# Designing a minibinder, edit by edit

The target is 2-amino-4-hydroxy-6-hydroxymethyldihydropteridine pyrophosphokinase from Marinilabiliaceae.

Target sequence: MLNRIIISIGSNIDAHTHIDAAINLLAKHMQVEKMAPRLVTAPIGGIPQPDFVNTAVSGTTYESFNELNKNLKQIENQMGRDRSRPKFGPREIDLDILEWNDKIVDDDFTERDFLQKIYIHLKNK

Starting binder: SRYDGFSEEELVLLMKLLAENPNIPIESIVRVAASKGNRRHLQEFIDANPERFKDEEEAAAALERAR

Computed backbone of the complex, before any changes:
Amino acid sequence: MLNRIIISIGSNIDAHTHIDAAINLLAKHMQVEKMAPRLVTAPIGGIPQPDFVNTAVSGTTYESFNELNKNLKQIENQMGRDRSRPKFGPREIDLDILEWNDKIVDDDFTERDFLQKIYIHLKNK
Amino acid sequence: SRYDGFSEEELVLLMKLLAENPNIPIESIVRVAASKGNRRHLQEFIDANPERFKDEEEAAAALERAR
């Protein structure tokens, strides 16, 4: 079954390089149709760390929601994400399903202006 | 404010996109409308989606926030 998706992508460790690599790995799991601009954002929480670069890709996948989530976590692990770090600490890559078949499924969407900006950009023709 | 980096056109589009998502709490749509005085667009949303408000008092309170 073909699913329409938006994947949010964030990084604050060698951000542009990691984002490029993540998009290449995502292409094994989805057909990438559009890319949002890359936005620089302040880190959430109080931990001193570099600013994040955030973007997203939209497109399609034949994977189920659970299969896609599992593969996103696998990409994060493959790219060196250390899950023992603080929840809001530095990340080589963050990958999340933002939208699944026209439904926003990211719990942080309404609180993150950069996600809303990215979403507008991907939905605008 | 949170929406200082958005143009008026972007905020109008965001409101429409949020309205199409039943998962989005009404408070988020009101917050976008309250930024930069988008009261007219909030009124249009209320008129098209009366069922998303508990009652007329909730809708009136939302319009006051967009003033």

All structures and binding effects here are computed predictions, not measurements.

## 1. Y3F+I24V

In the binder's loops, Y3 hydrogen-bonds to target Q116, and I24 rests against target I104, F109 and T110. Would Y3F+I24V leave binding unaffected?

Prediction: No, binding drops. No reliable pose emerges. Valine may fill that patch less well, but either edit could be responsible.

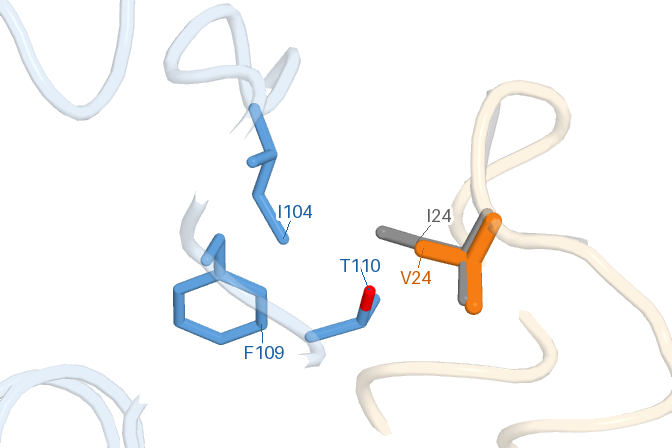
I24V beside target I104, F109 and T110, with the old side chain gray, the new one orange and target residues blue. In every panel, a dashed line is a polar contact in that particular model; the discussion ignores those that don't recur across predictions.

## 2. E10D+P25N

Binder E10, in helix 1, touches target I120 and forms a salt bridge with K117; loop residue P25 has no lasting contact. Should E10D+P25N bind worse than the incumbent, still the starting design?

Prediction: No, about the same, so the incumbent stays. D10 keeps the bridge but loses I120. The pose shifts, trading polar contacts of binder R2 and Y3 for backbone pairing between binder S1 and target R38 and V40, which may compensate.

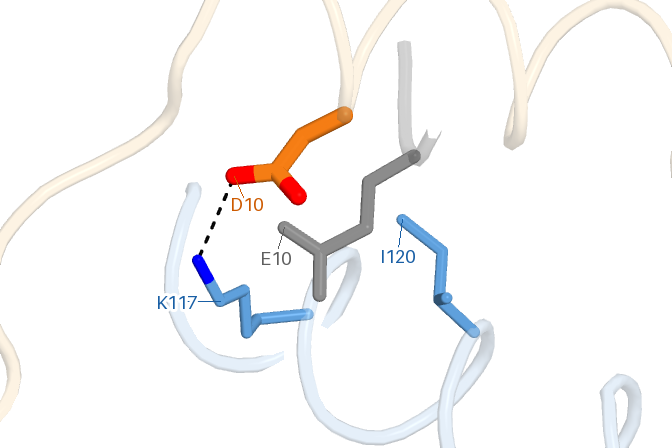
E10D with target K117 and I120.

## 3. R2K+L18N

Binder loop residue R2 bonds to the target's T110 backbone and E111 carboxylate, while L18 in helix 1 meets target F109. Does R2K+L18N affect binding?

Prediction: It seems to: binding weakens sharply. The complex cannot be placed confidently. Since candidate 2 manages without R2's bonds, polar asparagine facing an aromatic ring is the likelier culprit.

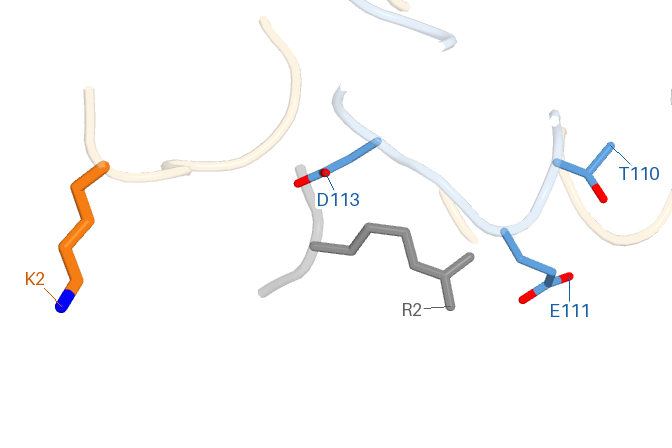
R2K, overlaid on the earlier pose, with target T110, E111 and D113.

## 4. E10L+L17I

In binder helix 1, E10 contacts target K117 and I120, and L17 lies against Y119 and K123. Is it true that E10L+L17I leaves binding unchanged?

Prediction: Yes, essentially, and the incumbent remains. In a shifted pose, L10 touches only target I120, while I17 reaches F109, Y119 and I120. Added nonpolar packing and a salt bridge from binder K36 to target D113 may offset the lost polar contacts.

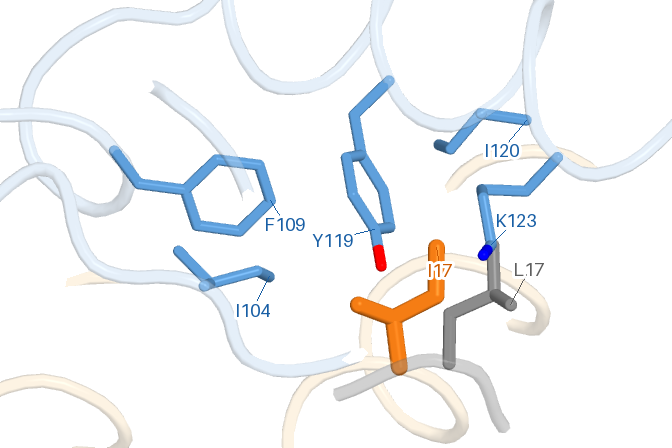
L17I among target I104, F109, Y119, I120 and K123.

## 5. L14Y+N21F

Binder L14, in helix 1, sits against target Q116 and I120; loop residue N21 hydrogen-bonds to the target's I104 backbone. Should we expect L14Y+N21F to bind worse?

Prediction: Yes, worse than the incumbent. The pose is uncertain. Phenylalanine's side chain cannot make that hydrogen bond, and tyrosine's hydroxyl may suit position 14 poorly.

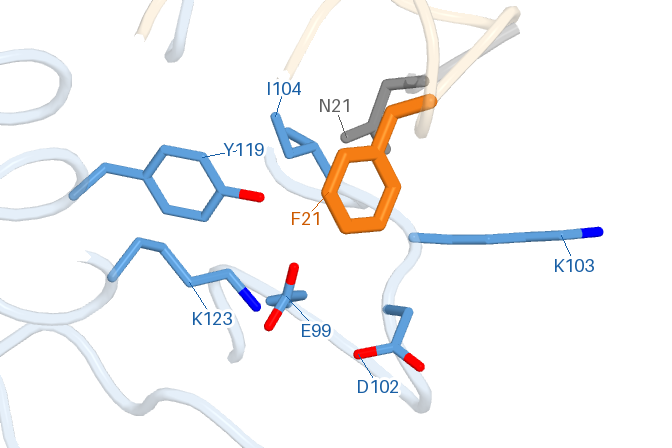
N21F, overlaid on the earlier pose, near target D102, K103, I104 and Y119.

## 6. F6A+P25V

Binder loop residue F6 spans target D113, Q116, K117 and I120, whereas P25 has no regular partner. Does F6A+P25V make a difference?

Prediction: It seems to: binding falls steeply. No dependable pose is found. Alanine probably leaves the ring's place empty, though P25V may contribute.

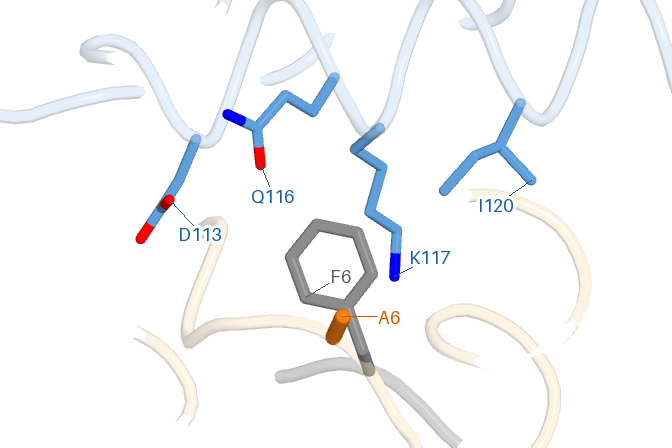
F6A with target D113, Q116, K117 and I120.

## 7. Y3F+L14F

Binder Y3 hydrogen-bonds to target Q116, and L14 contacts Q116 and I120. Would binding be unaffected by Y3F+L14F?

Prediction: Yes, essentially, so neither edit is kept. The binder shifts: F3 pairs backbones with target V40 and touches D113 and K117, while F14 adds target F109 as binder L18 loses it. Gains and losses appear to balance, and Y3F is evidently tolerable in this company.

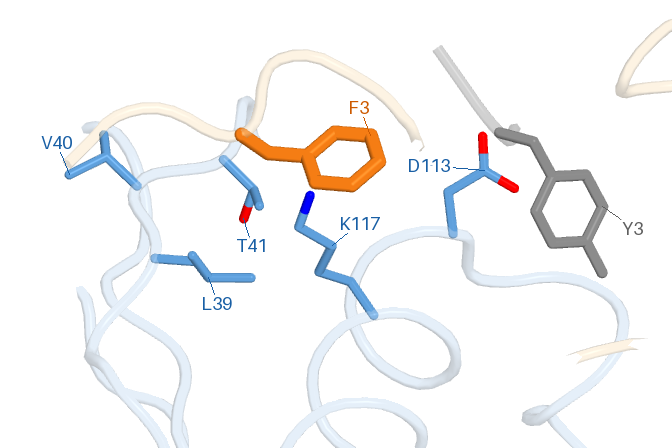
Y3F, with the old binder overlaid on the new pose, near target V40, D113 and K117.

## 8. G5D+L13A

Binder loop residue G5 bonds through its backbone to target K117; L13, in helix 1, contacts target I120 and N124. Should G5D+L13A bind worse?

Prediction: No, about the same, and the incumbent holds. D5 keeps the bond despite sitting near the like-charged target D113. A13 only grazes target I120, but binder L17 now reaches it, perhaps making up the loss.

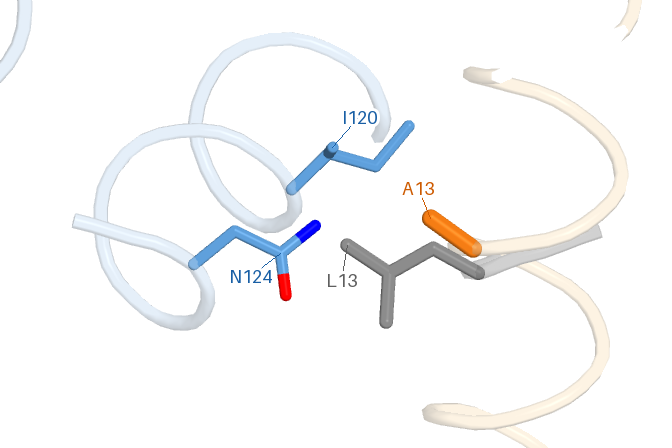
L13A with target I120 and N124.

## 9. R2H+L17Q

Binder R2 engages target T110 and E111, and L17 leans on Y119 and K123. Does R2H+L17Q alter binding?

Prediction: It seems to: binding weakens. No clear pose results. With R2's bonds dispensable in other candidates, suspicion falls on polar glutamine replacing a nonpolar contact.

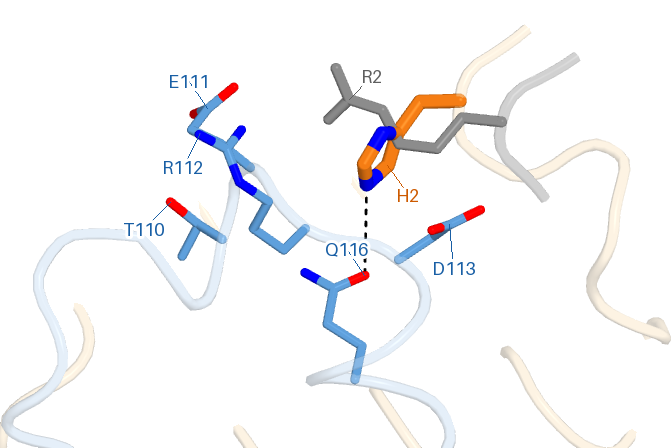
R2H near target T110, E111 and D113.

## 10. L13N+N21S

Binder L13 touches target I120 and N124, while N21 bonds to the I104 backbone. Is binding indifferent to L13N+N21S?

Prediction: No, it drops. S21 keeps the bond, but N13 loses hold of the target, and binder I24 leaves target T110. Since alanine is tolerated at 13, asparagine's poorer fit in a helix may matter more than its size.

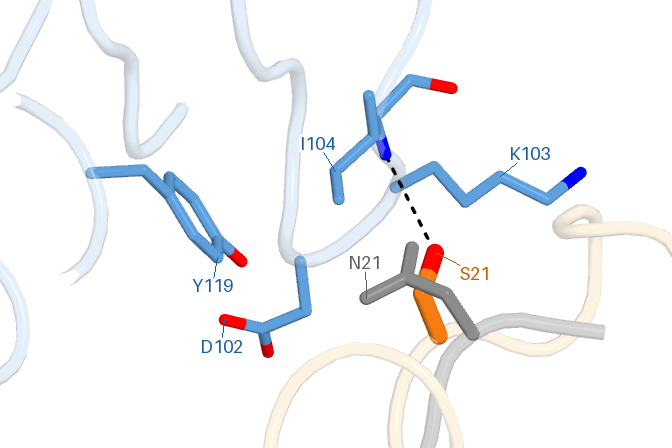
N21S with target D102, K103, I104 and Y119.

## 11. N21Q+V32I

Binder N21 touches target I104 and bonds to its backbone; V32, in helix 2, has no persistent contact. Should N21Q+V32I bind worse?

Prediction: No, better, and this candidate becomes the incumbent. Q21 keeps I104, touches target K103, and adds hydrogen bonds to Y119 and the D102 backbone. The longer amide's reach probably explains the gain, since I32 still finds no steady partner, though neither edit is tested alone.

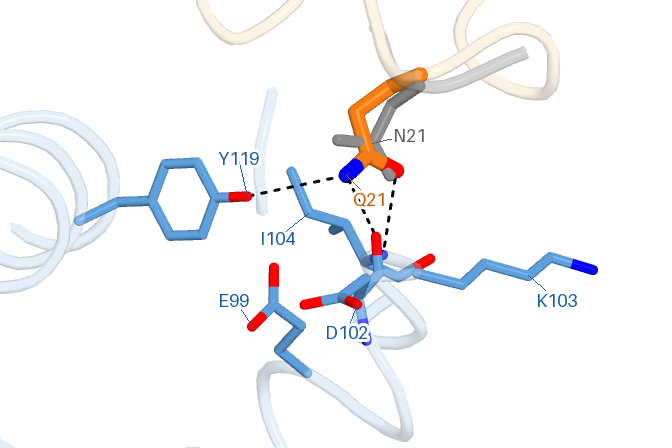
N21Q among target D102, K103, I104 and Y119.

## 12. L13T+L14V

Binder L13 and L14 both contact target I120, with L13 also reaching N124 and L14 reaching Q116. Does L13T+L14V affect binding?

Prediction: It seems to: binding weakens, despite new contacts elsewhere. Each new side chain retains only I120. Both are shorter and beta-branched, which may thin the packing and unsettle helix 1.

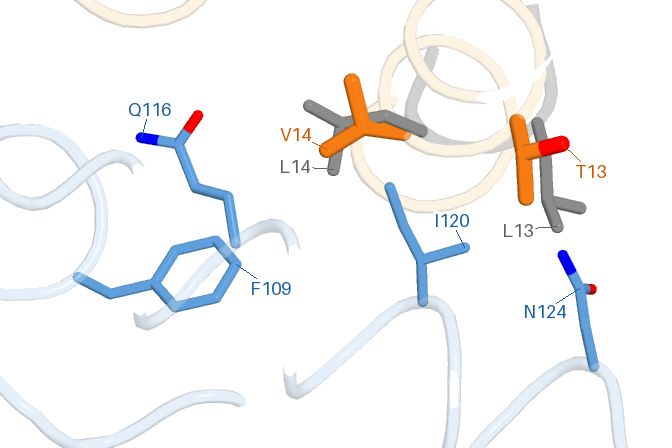
L13T and L14V with target F109, Q116, I120 and N124.

## 13. F6Y+Q21D

Binder F6 covers target D113, Q116, K117 and I120, and Q21 bonds to Y119 and the D102 and I104 backbones. Would F6Y+Q21D leave binding as it is?

Prediction: No, it drops greatly. The pose is unresolved. Aspartate lacks the amide's donor group and brings negative charge toward an acidic neighborhood; tyrosine's hydroxyl may also fit badly.

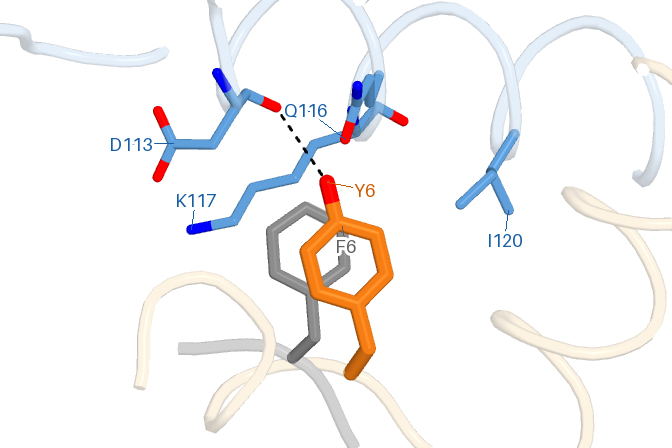
F6Y with target D113, Q116, K117 and I120.

## 14. F6H+L18D

Binder F6 lies along the target helix from D113 to I120, and L18 meets target F109. Should F6H+L18D bind worse?

Prediction: Yes, far worse than the incumbent. No trustworthy pose appears. Both edits make hydrophobic contacts polar, and burying aspartate against F109 would probably be especially costly.

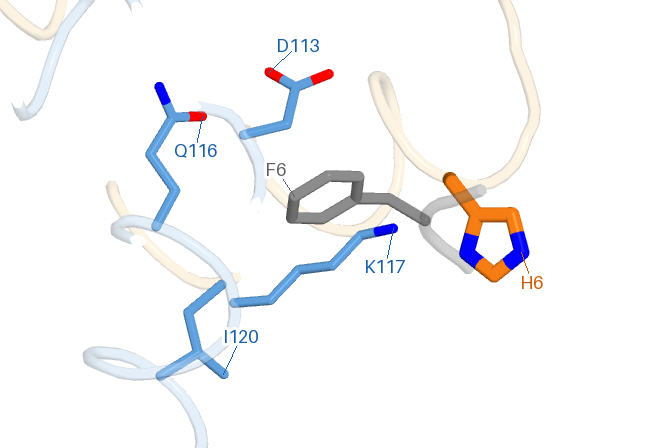
F6H with target D113, Q116, K117 and I120.

## 15. E10Q+Q21L

Binder E10 pairs with target K117 and touches I120, while Q21 hydrogen-bonds to target D102, I104 and Y119. Does E10Q+Q21L change binding?

Prediction: It seems to: binding weakens. Q10 merely brushes I120, and L21 touches I104 and Y119 without bonding. Candidate 4 copes without the E10 salt bridge, so the missing hydrogen bonds look more important.

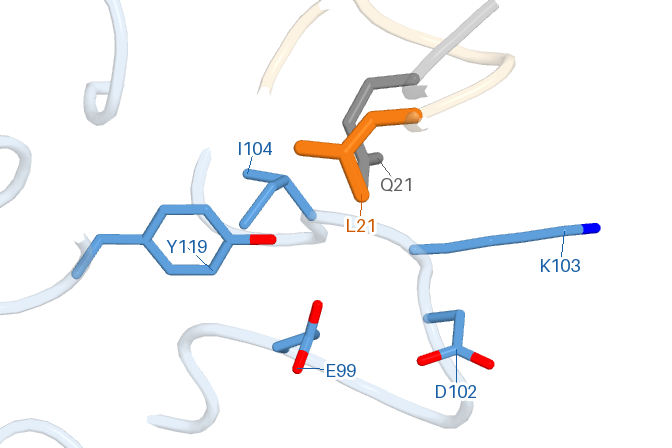
Q21L near target D102, K103, I104 and Y119.

## 16. A19G+A66V

Neither binder A19, in helix 1, nor A66, in the terminal loop, keeps contact with the target. Is it true that A19G+A66V leaves binding unaffected?

Prediction: No, binding rises, and both edits join the incumbent. Neither new residue engages the target, so the contacts do not explain the gain.

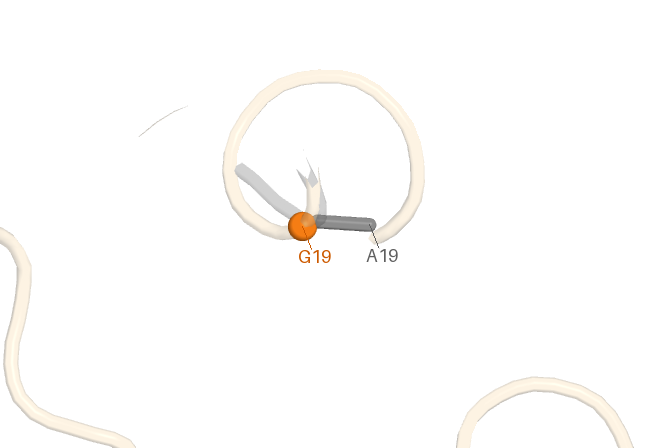
A19G, with no target residue close enough to draw.

## 17. D4L+L18M

Binder loop residue D4 has no stable partner, and L18 rests on target F109. Should D4L+L18M bind worse?

Prediction: No, better, making this the new incumbent. L4 settles against target D113, F114 and K117, and M18 keeps F109. Binder Y3 loses its hydrogen bond, but L14, I32 and K36 gain target F109, T110 and D113, respectively. Replacing an acid with a hydrophobic group near D113 and F114 plausibly helps, though M18 may share the credit.

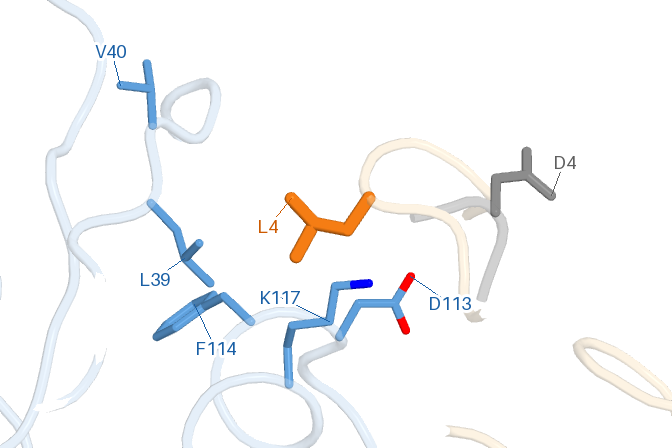
D4L, with the old binder overlaid on the new pose, near target D113, F114 and K117.

## 18. L13P+L17V

Binder L13 contacts target I120 and N124, and L17 contacts Y119 and K123. Does L13P+L17V affect binding?

Prediction: It seems to: binding weakens severely. P13 keeps only I120 and V17 only Y119, while binder L4, F6 and E10 also lose contacts. Proline probably distorts helix 1, and valine shortens the reach.

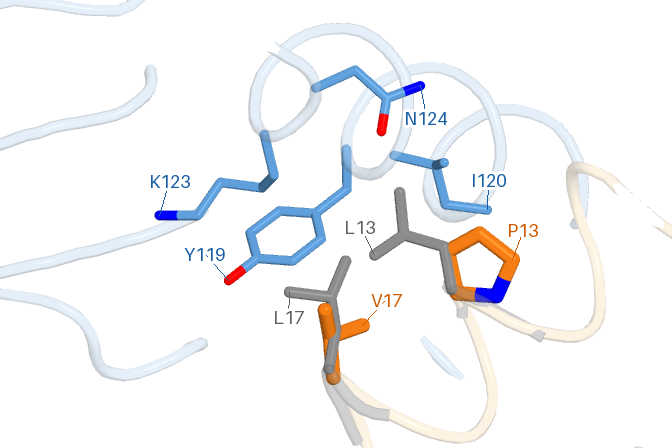
L13P and L17V with target Y119, I120, K123 and N124.

## What this target wants

Candidate 17 is the best design, carrying D4L+L18M+A19G+N21Q+V32I+A66V, and is predicted to bind far better than the start, in a confident pose.

Final binder: SRYLGFSEEELVLLMKLMGEQPNIPIESIVRIAASKGNRRHLQEFIDANPERFKDEEEAAAALERVR

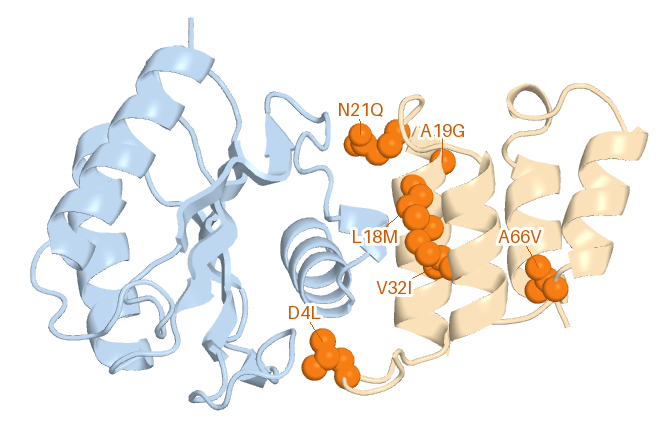
The final complex, with the target pale blue, the binder pale orange and side chains that differ from the start as orange spheres.

The predictions favor a hydrophobic face against target F109 and the helix from D113 to K123, though paired edits make each preference an inference. On the binder, that means leucine at 4, phenylalanine at 6, sizable nonpolar residues at 14 and 17, and leucine or methionine at 18. Position 13 accepts leucine or alanine, both comfortable in a helix, while I24 and I32 cover target T110.

Around that face, the predictions favor glutamine at binder position 21, long enough to bond to the target's D102 and I104 backbones. Binder E10, R31 and K36 form salt bridges with target K117, E111 and D113, although the first appears replaceable, as do the original bonds from binder R2 and Y3.

The predictions argue against replacing binder F6, putting polar residues at 17 or 18, shrinking 14 or 17 to valine, placing poor helix formers at 13, or making position 21 nonpolar or acidic.